Nanobody replacements against a bacterial methyltransferase small domain-containing protein

A tryptophan on a beta strand, with several arginines nearby, is the landmark of this site on the target, a bacterial methyltransferase small domain-containing protein. The binder is a 126-residue nanobody (VHH). Every structure and binding outcome here is a computer prediction, not a measurement.

Target sequence: MKRSLWNEAEETLDTLFGGRLKILQKKRGYRFSIDALLLAHFAEPDPDDRVVDLGTGCGIVPLILIFRKKVKGITGVEIQPSLADLARRNAVLNRCASRFRVWEEDLRRLDQRAERESLDLVLTNPPYRRVGSGRVNPETEKALARHELQTTLEEVLRSAHYLLKEKGRLAMIYPASRVADLMRGLSKYRLEPKRVQFVHSREGDEARLVMVEALKEGHAQVKVLPPFFLYDSPGKYRPAARELFE

Starting nanobody: QVQLVESGGGLVQPGGSLRLSCAASGFTFSGYEMNWVRQPPGKGLEWVSGITSRGNIKTYADSVEGRFTIIRDNDKKMVYLQMTSLKTEDTAVYYCAKDSFLLFFSDSIKKAVKSEGQGTQVTVSS

Numbering runs sequentially along each chain and follows no antibody scheme. At the start, binder S100 and L102 rest against that tryptophan, target W103. Binder E33 forms salt bridges with target R88 and R101, and binder I57 lies along the target helix bearing D85, R88 and R89. Each design makes one replacement in the best design so far.

The first design is F105->T, where the binder's phenylalanine only grazes target R50. Against the starting nanobody, this variant loses heavily on predicted affinity. It has no reliable pose, and so faint an original contact does not explain the loss. F105 stays.

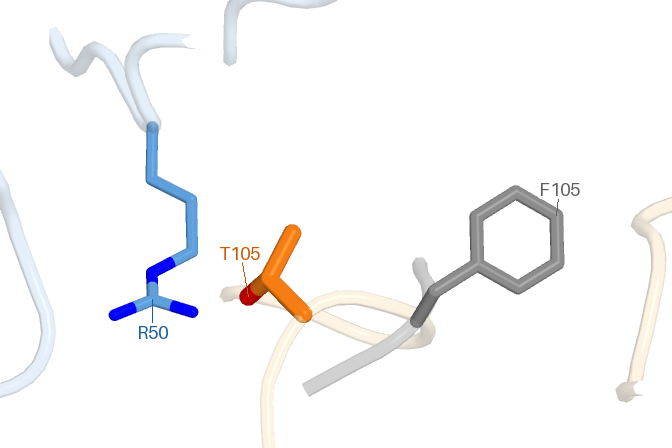
F105->T beside target R50, with the old side chain gray, the new one orange and target residues blue. Each close-up shows one of several predicted models, with close polar atoms joined by dashes; the description keeps to bonds found in a majority of the models.

Next is L103->F, at a binder leucine that brushes target G73 and T75. Think of it as a predicted upgrade to binding. The phenylalanine only skims target R101, but the pose shifts, and binder D99 trades its salt bridge with target R113 for one with R101. The benefit may come from this reseating more than from the ring's own contact. F103 is carried forward.

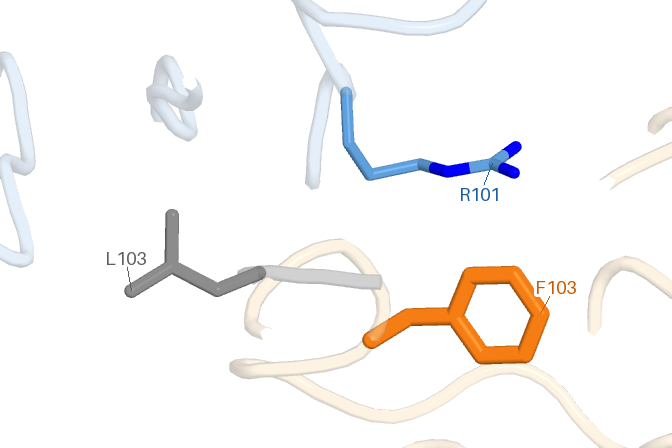
L103->F near target R101, with the old binder laid onto the new pose.

L102->D replaces a leucine that now rests on target S118. Following this replacement, the binder is expected to hold the target more tightly. The aspartate sits near the like charge of target E115, which hardly explains a gain. Elsewhere, binder F105 picks up target L119 and binder F101 lets go of target T75, so the loop may be settling more favorably. D102 is kept.

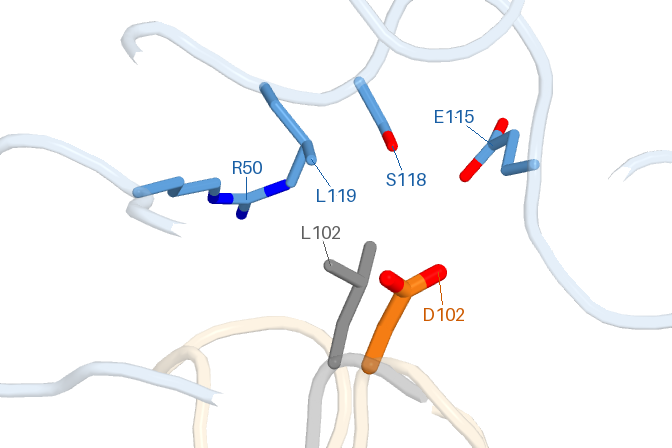
L102->D among target R50, E115, S118 and L119.

I57->H changes the isoleucine lying against target D85 and R88. If we introduce it, the prediction is much looser binding. No dependable pose emerges. A polar ring may fit this helix surface less well than a branched hydrocarbon, and I57 stays.

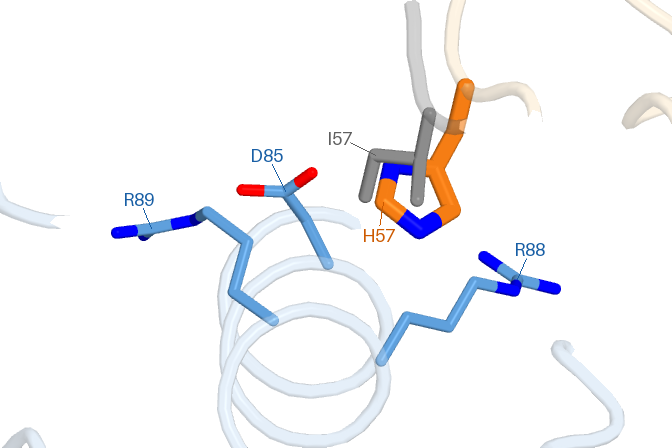
I57->H beside target D85, R88 and R89.

D107->T alters a binder aspartate with no steady target contact. Against the best design so far, the variant loses on computed affinity. The threonine gains a hydrogen bond to target R50, so the contacts do not account for the result. Losing a negative charge near an arginine-rich surface is one possible cost. D107 is retained.

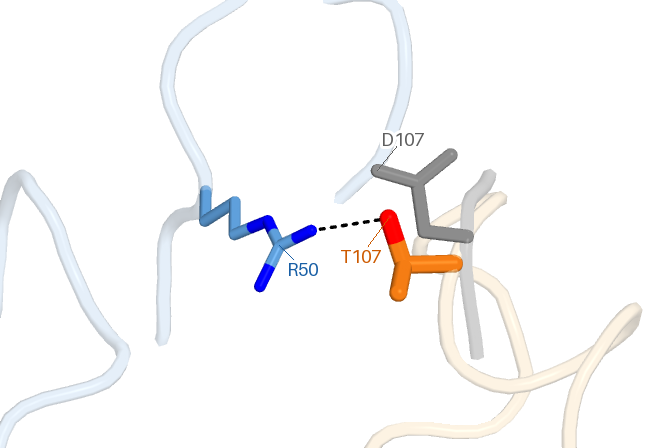
D107->T beside target R50.

F104->L replaces a ring that leans on target S98 and R101. Think of this as an upgrade to modelled binding. The leucine keeps target R101 and reaches G73 and I74, while binder I57 regains target R89. A smaller, branched nonpolar side chain probably fits better against these strands. L104 joins the best design so far.

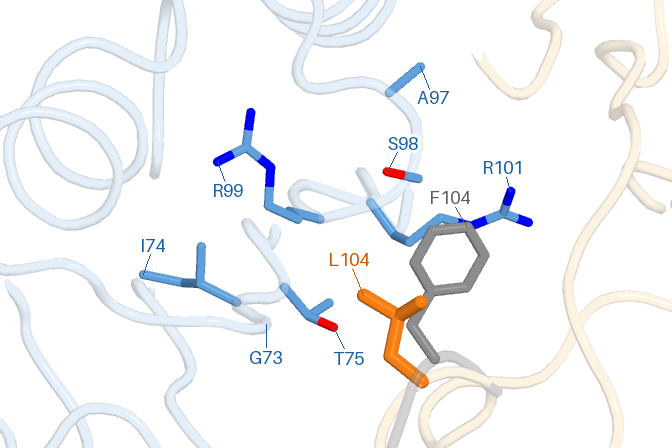
F104->L among target G73, I74, S98, R101 and their neighbors.

F101->L changes a binder phenylalanine nestled among target V52, V77, W103, L110, A114 and L163. Following this replacement, the binder is predicted to bind far less tightly. The leucine makes a backbone hydrogen bond to target T75 but no longer reaches V77 or L110. It likely underfills this hydrophobic pocket, and F101 stays.

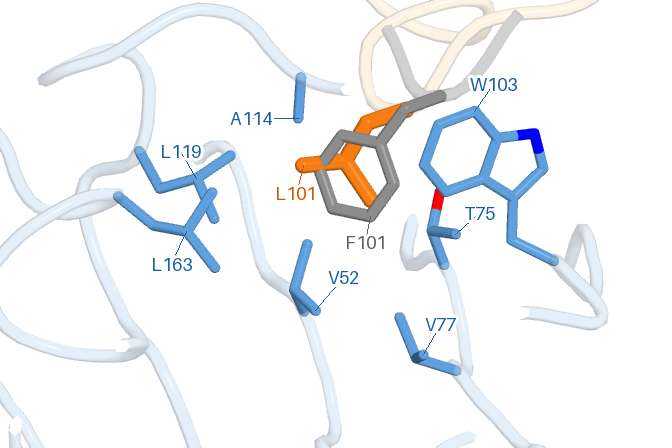
F101->L with target V52, T75, V77, W103, A114, L119 and L163.

S108->V replaces a serine in glancing contact with target E115. If we introduce it, we see much looser binding in the prediction. The variant cannot be placed with confidence, and the light original contact offers little explanation. A beta-branched side chain may disturb the loop's shape. S108 is retained.

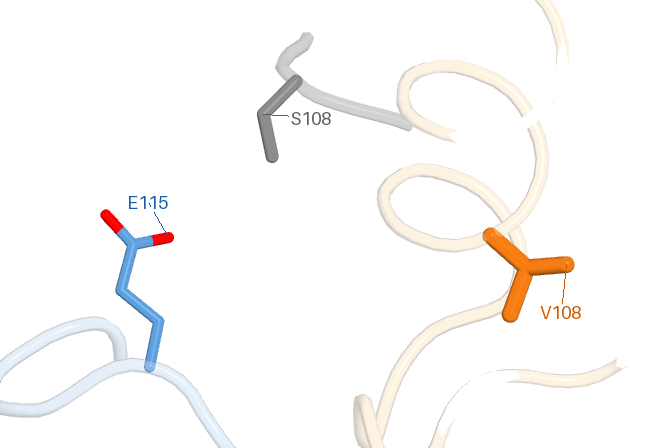
S108->V near target E115, with the variant laid onto the earlier design's pose.

L104->D changes the leucine that sits against target G73, I74 and R101. Against the best design so far, this variant loses by a wide margin on predicted affinity. There is no reliable pose. Despite the nearby arginine, the spot seems to need nonpolar packing, and stripping water from a carboxylate is costly. L104 stays.

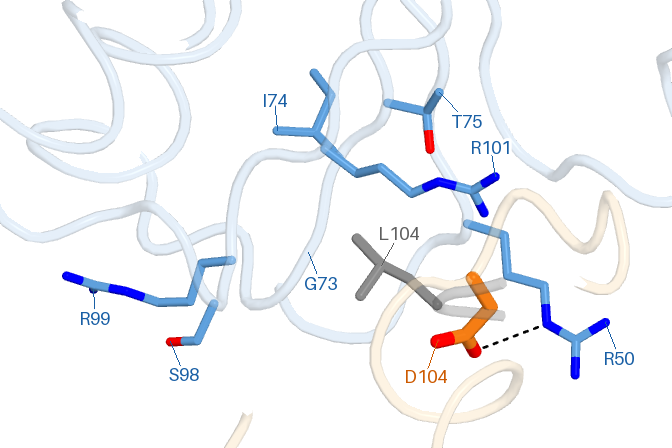
L104->D among target R50, G73, I74, R101 and their neighbors.

F103->Y adds a hydroxyl to the binder ring that now lies against target R101. Think of it as a large downgrade to predicted binding. No trustworthy pose shows why, but the hydroxyl may crowd its surroundings or lack a hydrogen-bond partner. F103 is kept.

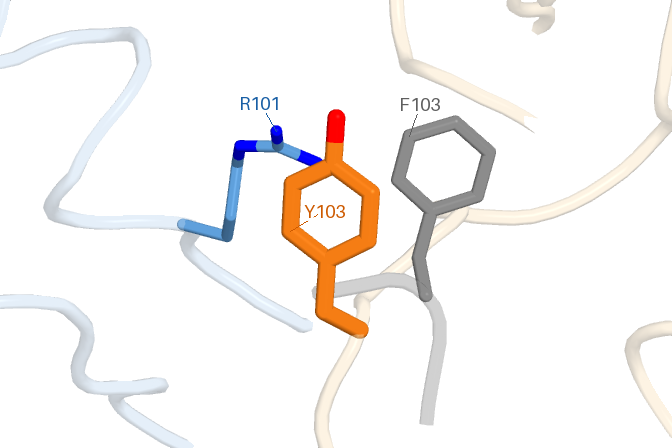
F103->Y beside target R101.

F101->N returns to the binder ring enclosed by target V52, V77, W103, L110, A114 and L163. Following this replacement, the binder is expected to hold on far less tightly. It finds no convincing pose. A small polar amide presumably supplies neither the bulk nor the nonpolar surface that suits the pocket, so F101 remains.

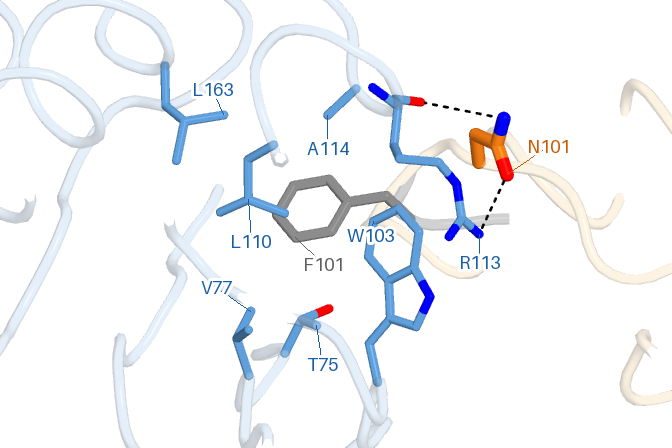
F101->N with target T75, V77, W103, L110, R113, A114 and L163.

F105->Q changes a binder phenylalanine that by now rests on target R50 and L119. If we introduce it, computed binding is much looser. The glutamine keeps target R50, touches G73 and hydrogen-bonds to the backbone of V51, but gives up L119. Binder D102 gains a salt bridge with target R50, while binder F103 comes away from target R101. The new polar contacts apparently do not make up for the lost packing, and the threonine result also fits a need for a large nonpolar side chain. F105 is retained.

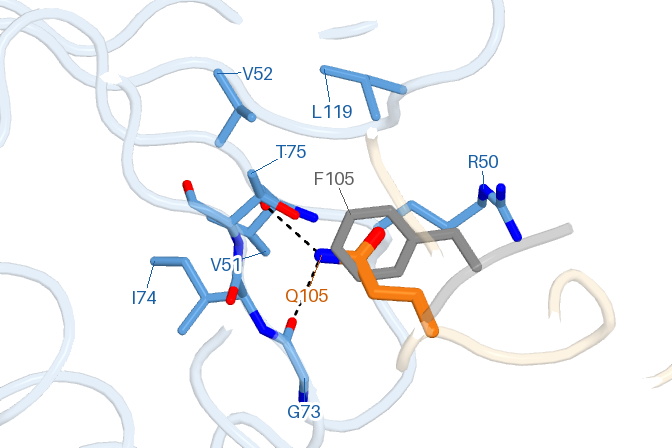
F105->Q among target R50, V51, G73, L119 and their neighbors.

I57->K replaces the isoleucine spanning target D85, R88 and R89. Against the best design so far, this variant loses heavily on predicted affinity. The pose is uncertain. Lysine could in principle pair with target D85, but it would also face the arginines. Taken with the histidine result, this suggests that compact nonpolar packing matters here. I57 stays.

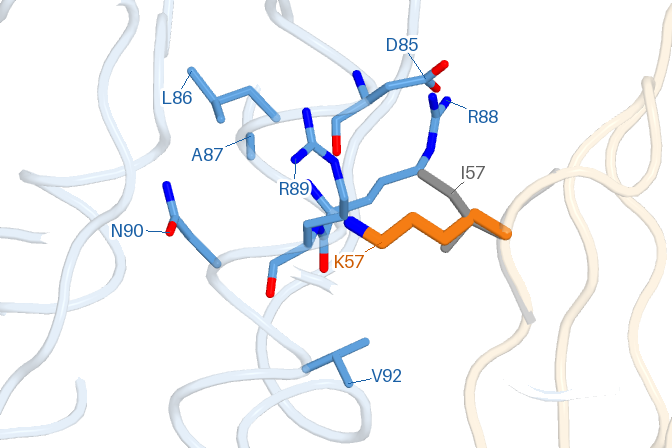
I57->K near target D85, R88, R89 and V92, with the variant laid onto the earlier design's pose.

T52->S removes a methyl group from the binder threonine that leans on target R88. Think of it as a downgrade to modelled binding. The serine only grazes that arginine, although binder Y32, F101 and L104 pick up target W103, L119 and R99, respectively. The methyl probably provides useful packing against the arginine's long side chain. T52 is kept.

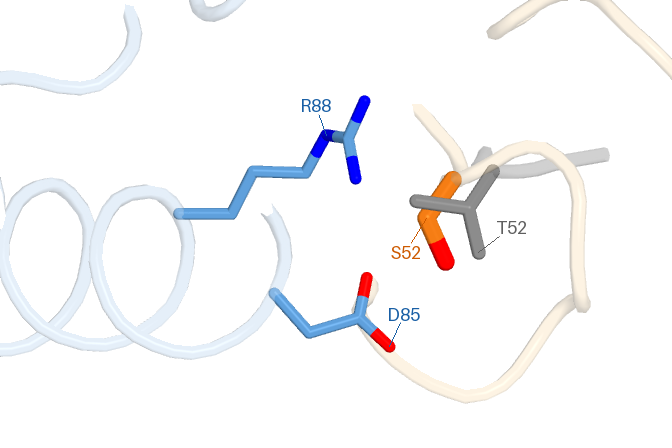
T52->S beside target D85 and R88.

F101->M puts a flexible chain in place of the binder ring surrounded by target V52, V77, W103, L110, A114 and L163. Following this replacement, the binder is predicted to bind far less tightly. No dependable pose is found. Since leucine and asparagine also lose, the pocket seems to favor a broad, rigid aromatic ring, and hydrophobicity alone appears insufficient. F101 stays.

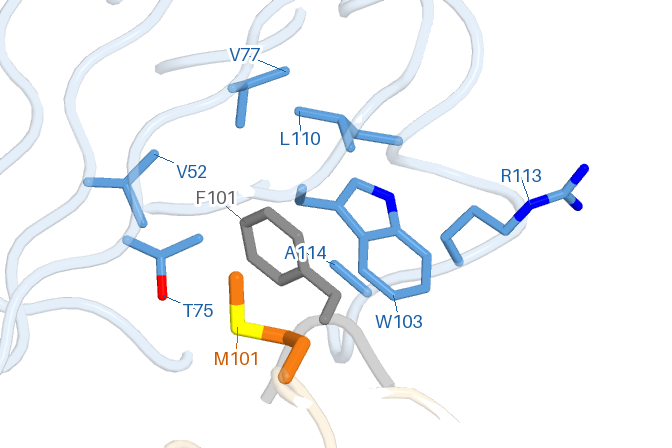
F101->M with target V52, V77, W103, L110 and A114, with the variant laid onto the earlier design's pose.

The best design overall is L102->D + L103->F + F104->L. It is predicted to bind far better than the starting nanobody, and its interface is modelled with confidence.

Final nanobody: QVQLVESGGGLVQPGGSLRLSCAASGFTFSGYEMNWVRQPPGKGLEWVSGITSRGNIKTYADSVEGRFTIIRDNDKKMVYLQMTSLKTEDTAVYYCAKDSFDFLFSDSIKKAVKSEGQGTQVTVSS

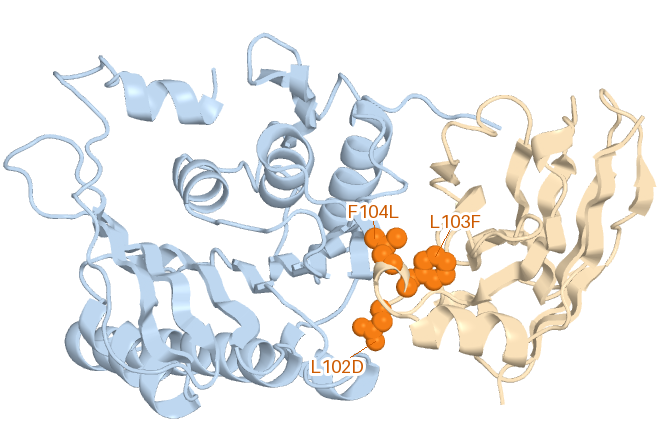
The whole final complex, with the target pale blue, the binder pale orange and the side chains that differ from the start as orange spheres.

The predictions favor a binder that fills the hydrophobic pocket beside target W103 with a phenylalanine at position 101. Along the same binder loop, they favor phenylalanine at 103 against target R101, leucine at 104 against target G73, I74 and R101, and phenylalanine at 105 against target R50 and L119. Small polar or acidic residues accompany these: binder D102, D107 and S108 each fare better than the one alternative compared, though their contacts do not clearly say why.

On the target helix around R88, the predictions favor the compact, branched side chains of binder T52 and I57. Salt bridges surround this packing, including binder E33 to target R88 and binder D99 to target R101, but no replacement tests them. The changes to avoid in the binder are a nonaromatic side chain at 101, a hydroxyl on the ring at 103, loss of the methyl at 52, and polar or charged residues at 57, 104 or 105, even where a hydrogen bond or salt bridge looks within reach.